The target is the bacterial ribonuclease VapC: MKYLVDTNIWLELLLEQDRAEAVRSFLGRCAGPDLALTEFSLYSIGLVITRLGQKALFASFVEDLFIMAGVRRIILEAEHLIRIPDTMSRFQLDFDDAYQYVAAETHDLVLVSFDADFDRTARGRMTPEQALEHLAGG

The starting binder is a nanobody, numbered sequentially along its chain: QVQLQESGGGLVQAGGSLRLSCAGSGRTSSISNMAWFRQAPGKEREFVSSISLLIYMMVYRDSVKGRFTIARDNAANAVYLQMNSLKPEDTAVYYCAASERGTRKMYWGQGTQVTVSS

In silico complex, binder last:
């Protein structure tokens, strides 16, 4: 695993938002086993997509991502979950962002996210464009 | 409802290259995944490679990783399989397949023969 891909990246792609092409370019250069997604992100994506009436899209997303591509799913254990409140305070993050940060730290992953709040953290983040340049540069 | 047409097969020497194409027509807007399978004489049909049209990620059978590349044509409902460093064991009929979003119904092409001589 190399990259933890944040919720907003997947939603940008699935909802065909303005930056979807940058996401496609990054993902097209990745092997599935090098990518990770948290259970938190998966449930958040499921809530958004199904609330928009797109159940078939969610089912296809799960099949393509996990069954076909072999993207890794991350569940934080209790001993790591307890670090979330301190992470929220240390970096001024909300719960959602702090969960993702702890997951990236625990597994030594590069966080790929559109959320600039991660720029104030010790690990930072890459945009999809930056991650794509990182893959091209080796 | 979806028709798939393969092309690009043929005879090639070991170490050579071929590019297979698969063009889709009909009601293709619901297709979420396109793939290549192959079947050698006396063997079961086996997965070779796929590409998700939803998340744009690619999957390869281990024996072809680094030699074969699947790609899509952004302007068409088409996919390609670039096959490099071909080996006699790659000899097979290659089939294009597509799966429908939601229903997961599979559509198959008629196949194209690839023969790799030593």
């Amino acid at each position: 695993m190399k990259y933890l891909v944040d919720t907003n990246i997947w939603l940008e792609l699935l909802l065909e938002q303005d930056r979807a092409e940058a996401v496609r370019s990054f993902l097209g250069r990745c092997a599935g086993p090098d990518l990770a997604l948290t259970e938190f992100s998966l449930y958040s994506i499921g809530l958004v997509i199904t609330r928009l009436g797109q159940k078939a899209l969610f089912a296809s997303f799960v099949e393509d991502l996990f069954i076909m591509a072999g993207v890794r799913r991350i569940i934080l254990e209790a001993e790591h979950l307890i670090r979330i409140p301190d992470t929220m305070s240390r970096f001024q993050l909300d719960f959602d962002d702090a969960y993702q940060y702890v997951a990236a730290e625990t597994h030594d992953l590069v966080l790929v996210s559109f959320d600039a709040d991660f720029d104030r953290t010790a690990r930072g983040r890459m945009t999809p464009e930056q991650a794509l340049e990182h893959l091209a540069g080796g | 409802q979806v028709q798939l047409q393969e092309s690009g097969g043929g005879l090639v020497q070991a170490g050579g290259s071929l590019r297979l194409s698969c063009a889709g027509s009909g009601r293709t807007s619901s297709i979420s995944n396109m793939a290549w399978f192959r079947q050698a004489p006396g063997k079961e049909r086996e997965f070779v490679s796929s590409i998700s049209l939803l998340i744009y990620m690619m999957v390869y059978r281990d024996s072809v990783k680094g030699r074969f590349t699947i790609a899509r044509d952004n302007a068409a409902n088409a996919v390609y399989l670039q096959m490099n460093s071909l080996k006699p064991e790659d000899t097979a009929v290659y089939y294009c397949a597509a799966s429908e979003r939601g229903t997961r119904k599979m559509y198959w092409g008629q196949g194209t023969q690839v023969t790799v001589s030593s």

All structures and outcomes here are computed predictions, with no binding measurements behind them.

Problem: What does S32T, in the binder's CDR1 loop, do to the complex?

Solution: It is predicted to be neutral. Serine only grazes target S60 and D64, and threonine does the same, so the added methyl group seems to find nothing useful to do. Binder R104 also loses its packing against target E63. The starting design remains the running best.

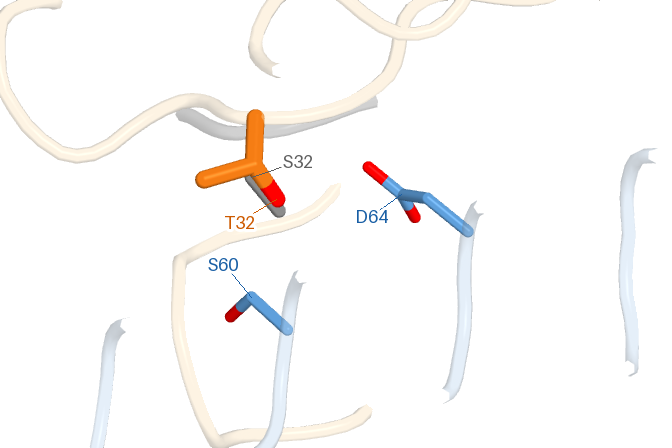
S32T beside target S60 and D64, with the old side chain gray, the new one orange and target residues blue. Each close-up shows one of several predicted models, with close polar atoms joined by dashes; the discussion ignores those that don't recur across predictions.

Problem: How does the binder fare with L54Y/R101K, in CDR2 and CDR3?

Solution: It ranks far worse and is dropped. In the running best, L54 nestles among target L14, L57, S60 and F61, while R101 rests on target A56. The mutant cannot be placed reliably, so its contacts are unknown. Tyrosine may be too bulky or polar for leucine's largely hydrophobic site, but this trial cannot separate the two mutations.

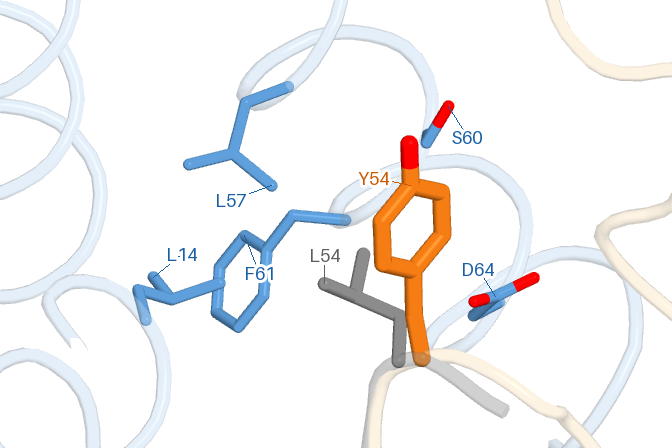
L54Y with target L14, L57, S60, F61 and D64.

Problem: What follows from S52K, which puts a long, positive side chain in CDR2?

Solution: The ranking is about the same, so S52 stays. Serine touches and hydrogen-bonds to target D64, whereas lysine lies against target M68 and A69. Binder M57 and V59 lose target A69, and binder R104 stops packing against E63, but M57 gains target A31 and G32, and binder R101 gains S60. These gains and losses may simply cancel.

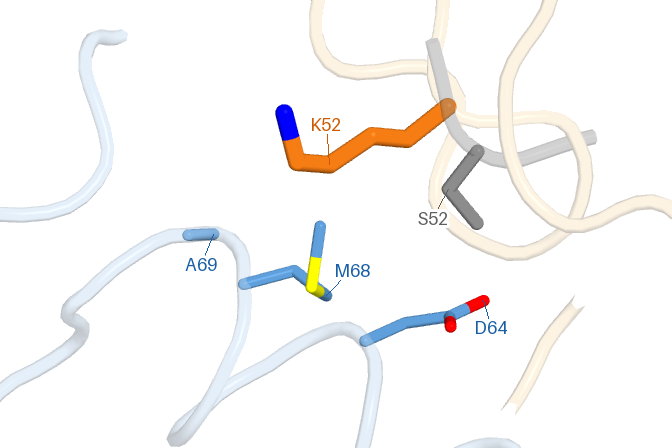
S52K with target D64, M68 and A69.

Problem: Does a larger aromatic ring in CDR2, Y56W, make a difference?

Solution: The mutation is predicted to be neutral and is not kept. Both rings lie against target R24, as aromatic groups often do with arginine. Binder L54 loses contact with target L14 and F61, with no evident net cost.

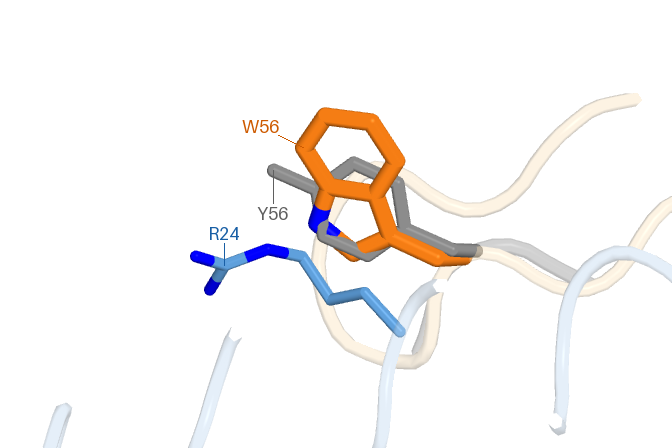
Y56W beside target R24.

Problem: What is the effect of I55N, in the middle of CDR2?

Solution: It is predicted to be strongly deleterious, and I55 stays. Isoleucine sits among target L13, F61, D64 and L65, and with asparagine no dependable binding arrangement emerges. A polar amide probably suits these mostly hydrophobic surroundings poorly, since burying it means giving up hydrogen bonds to water.

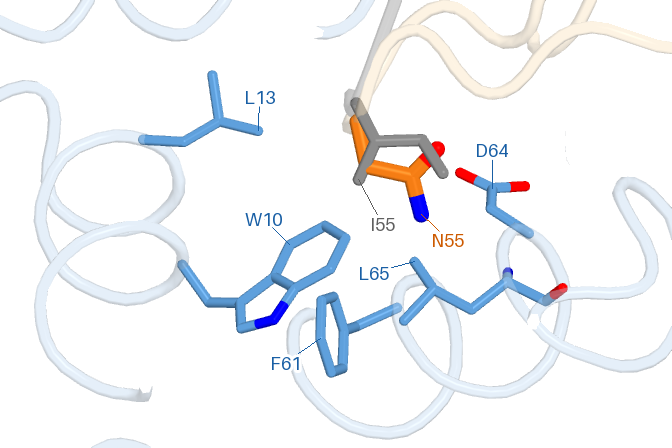
I55N with target W10, L13, F61, D64 and L65.

Problem: How does V59M, further along CDR2, compare with the running best?

Solution: It ranks worse and is set aside. Valine touches target A69, and the longer methionine reaches both M68 and A69. The contacts do not explain the decline, though holding a flexible side chain still may cost more than its extra reach returns.

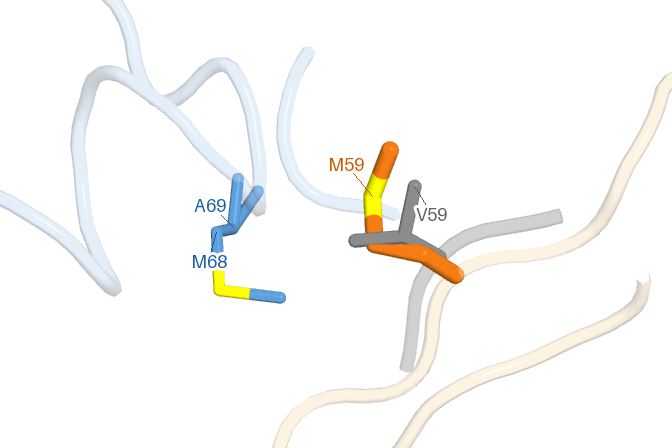
V59M beside target M68 and A69.

Problem: What happens when Y56R exchanges a CDR2 aromatic ring for a positive charge?

Solution: The mutation is predicted to destabilize the complex greatly and is discarded. Tyrosine leans on target R24, while the arginine variant has no trustworthy modelled position. Repulsion between the two arginines is a plausible cause, consistent with uncharged tryptophan being tolerated here.

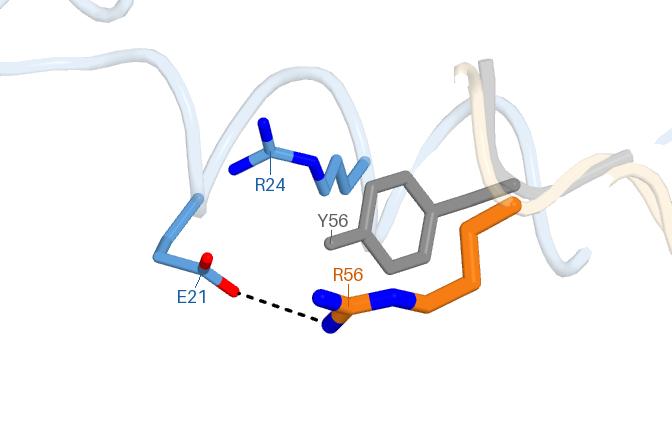
Y56R with target E21 and R24.

Problem: What does L54M, an exchange of hydrophobic residues in CDR2, bring?

Solution: It is predicted to be deleterious, so the running best is unchanged. Methionine keeps target L57, S60 and F61 but loses L14. Nearby, binder I55 loses target F61 and binder M57 loses target C30, which suggests that the unbranched chain seats the whole loop less well.

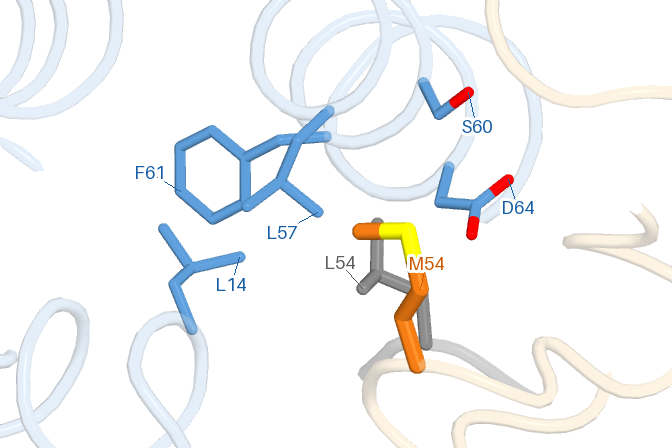
L54M with target L14, L57, S60, F61 and D64.

Problem: Where does S32I/V59A, spanning CDR1 and CDR2, rank?

Solution: It ranks far worse, and neither mutation is kept. Beforehand, S32 skims target S60 and D64 and V59 meets target A69; afterwards, the binder's placement is too uncertain to read. Isoleucine may crowd a polar spot, or alanine may be too short to reach A69, and either could account for the result.

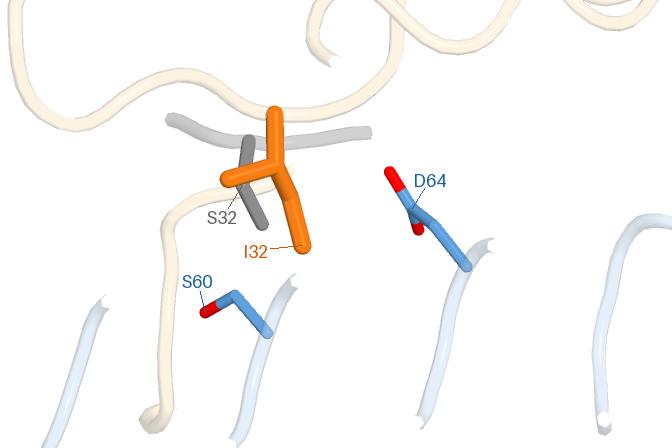
S32I beside target S60 and D64.

Problem: What comes of changing two CDR2 neighbours together, as in L54Y/I55V?

Solution: The pair is predicted to be strongly deleterious and is dropped. L54 and I55 together cover a hydrophobic patch that includes target L13, L14, L57, F61 and L65, and the mutant finds no convincing fit. Both trials containing L54Y fare badly, which casts suspicion on tyrosine, but it is never tested alone, and the smaller valine may also leave a gap.

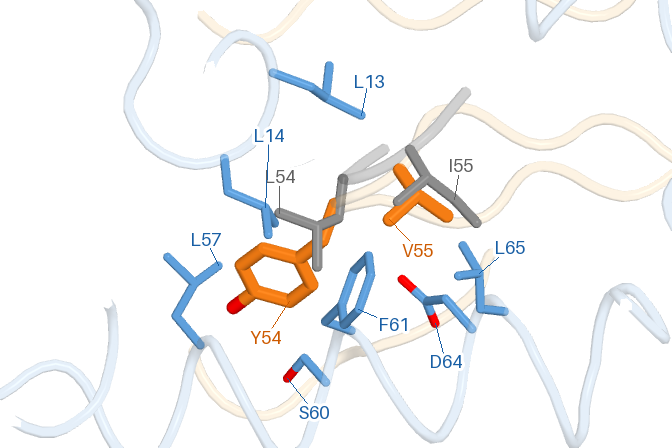
L54Y/I55V with target L13, L14, L57, S60, F61, D64 and L65.

Problem: Does it matter if I55L moves the branch point of this CDR2 side chain?

Solution: The mutant ranks worse, so isoleucine remains. Its contacts with target L13, F61, D64 and L65 give way to an uncertain binding geometry. Because leucine matches isoleucine in size and is similarly hydrophobic, the site appears to select for shape as well.

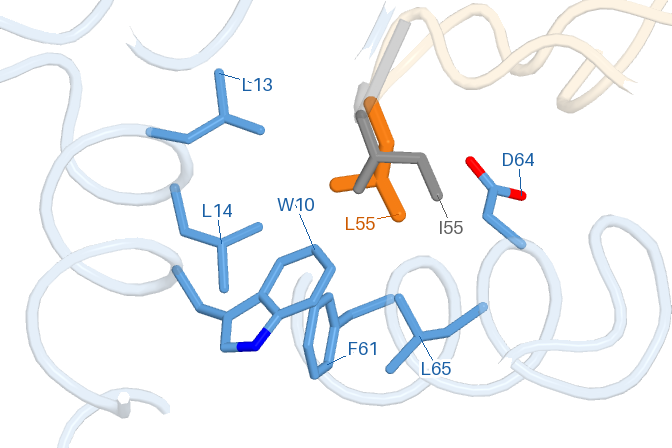
I55L with target W10, L13, L14, F61, D64 and L65.

Problem: And what of the opposite exchange next door, L54I?

Solution: It is predicted to be beneficial and becomes the running best. Isoleucine keeps target L57, S60 and F61 and loses L14, just as methionine does, so those contacts cannot explain the gain. The difference may lie with its neighbours: binder I55 now reaches target W10, and binder Y56 reaches target L13. Branching close to the backbone may settle the loop more snugly against the target's helices.

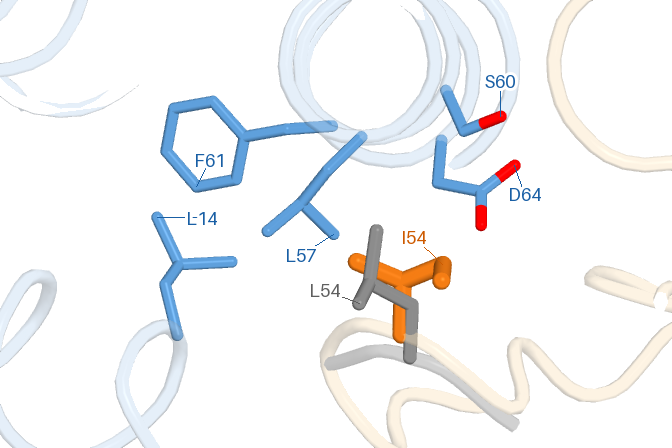
L54I with target L14, L57, S60, F61 and D64.

Problem: With I54 in place, what does R101L do in CDR3?

Solution: The mutation is predicted to stabilize the complex and is carried forward. Arginine touches target A56 and L57 in this background, while leucine touches only A56, so added contact is not the reason. A compact, uncharged side chain may be easier to bury against this nonpolar surface.

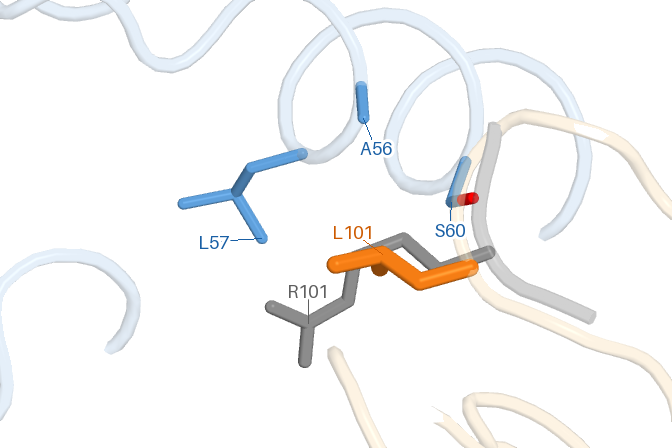
R101L with target A56, L57 and S60.

Problem: How does the running best respond to Y56G/S99R, in CDR2 and CDR3?

Solution: The new design ranks better, and both mutations are kept. S99 has no consistent partner, whereas R99 lies along target E63 and forms a salt bridge with D64. Glycine gives up tyrosine's packing against target L13 and R24 and only brushes R24 and G28. The backbone of binder I54 gains a hydrogen bond to target R24, although binder I54, I55 and M57 lose target F61, W10 and C30, respectively. The new charge pair may help, as may the room that glycine leaves for R24, but neither mutation is tested alone.

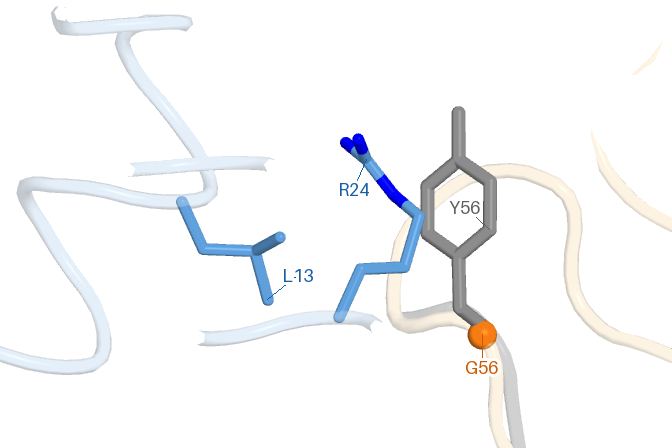
Y56G beside target L13 and R24.

Problem: What results from adding N33R/K105Y, in CDR1 and CDR3?

Solution: The pair is predicted to destabilize the complex greatly and is not adopted. N33 hydrogen-bonds to target D64, while R33 forms a salt bridge with it and touches M68. Binder R99 then loses its bridge to D64 and trades its packing against E63 for a salt bridge there, and binder V59 loses target A69. Neither lysine nor tyrosine at 105 makes lasting contact with the target. The two arginines may compete for D64, though an indirect effect of K105Y cannot be excluded.

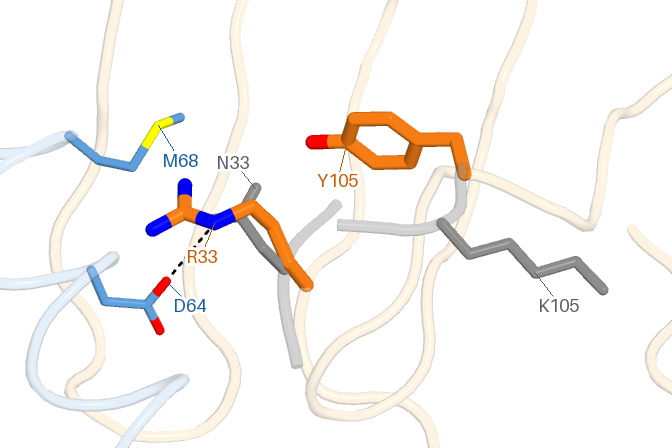
N33R/K105Y with target D64 and M68.

Problem: What changes with L101M, a longer hydrophobic side chain in CDR3?

Solution: The prediction is neutral, and L101 stays. Methionine keeps leucine's contact with target A56 and adds L57. Arginine also reaches L57, so that contact alone does not seem to bring an advantage.

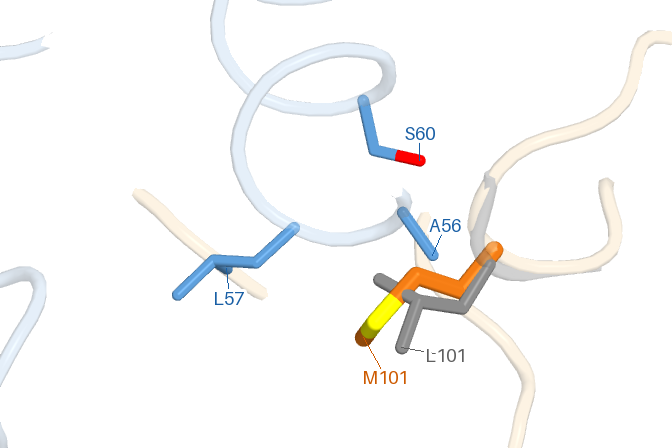
L101M with target A56, L57 and S60.

The best design overall carries L54I/Y56G/S99R/R101L, ranks far better than the start and has a confidently predicted interface: QVQLQESGGGLVQAGGSLRLSCAGSGRTSSISNMAWFRQAPGKEREFVSSISLIIGMMVYRDSVKGRFTIARDNAANAVYLQMNSLKPEDTAVYYCAARELGTRKMYWGQGTQVTVSS

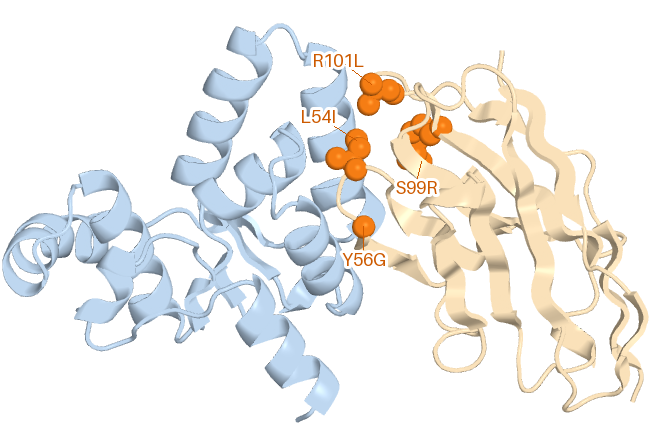
The final complex, with the target pale blue, the binder pale orange and the side chains that differ from the start as orange spheres.

What, then, does VapC want from a binder? The predictions favor a hydrophobic CDR2 closely fitted to a mostly helical surface. Binder I54 sits on target L57 and S60, I55 among target L13, F61, D64 and L65, and M57, which is never varied, against target L27, L35, A69 and V71. Binder V59 and framework F47 cover target M68, with V59 also meeting A69. Of the residues tried, isoleucine is preferred at both 54 and 55, valine at 59, and leucine or methionine at 101, beside target A56.

Around this core, the predictions favor polar partners for the target's acidic pair. Binder N33 and S52 hydrogen-bond to D64, R99 forms a salt bridge with it, and R104 forms one with E63. The backbones of binder I54 and G102 hydrogen-bond to target R24 and S60, respectively. Position 56 can do without a side chain, at least when R99 is present.

The predictions argue against asparagine or leucine at 55, methionine at 54 or 59, and arginine at 56, next to target R24. Tyrosine at 54, S32I/V59A and an extra arginine at 33 also look best avoided, although that evidence comes only from paired mutations.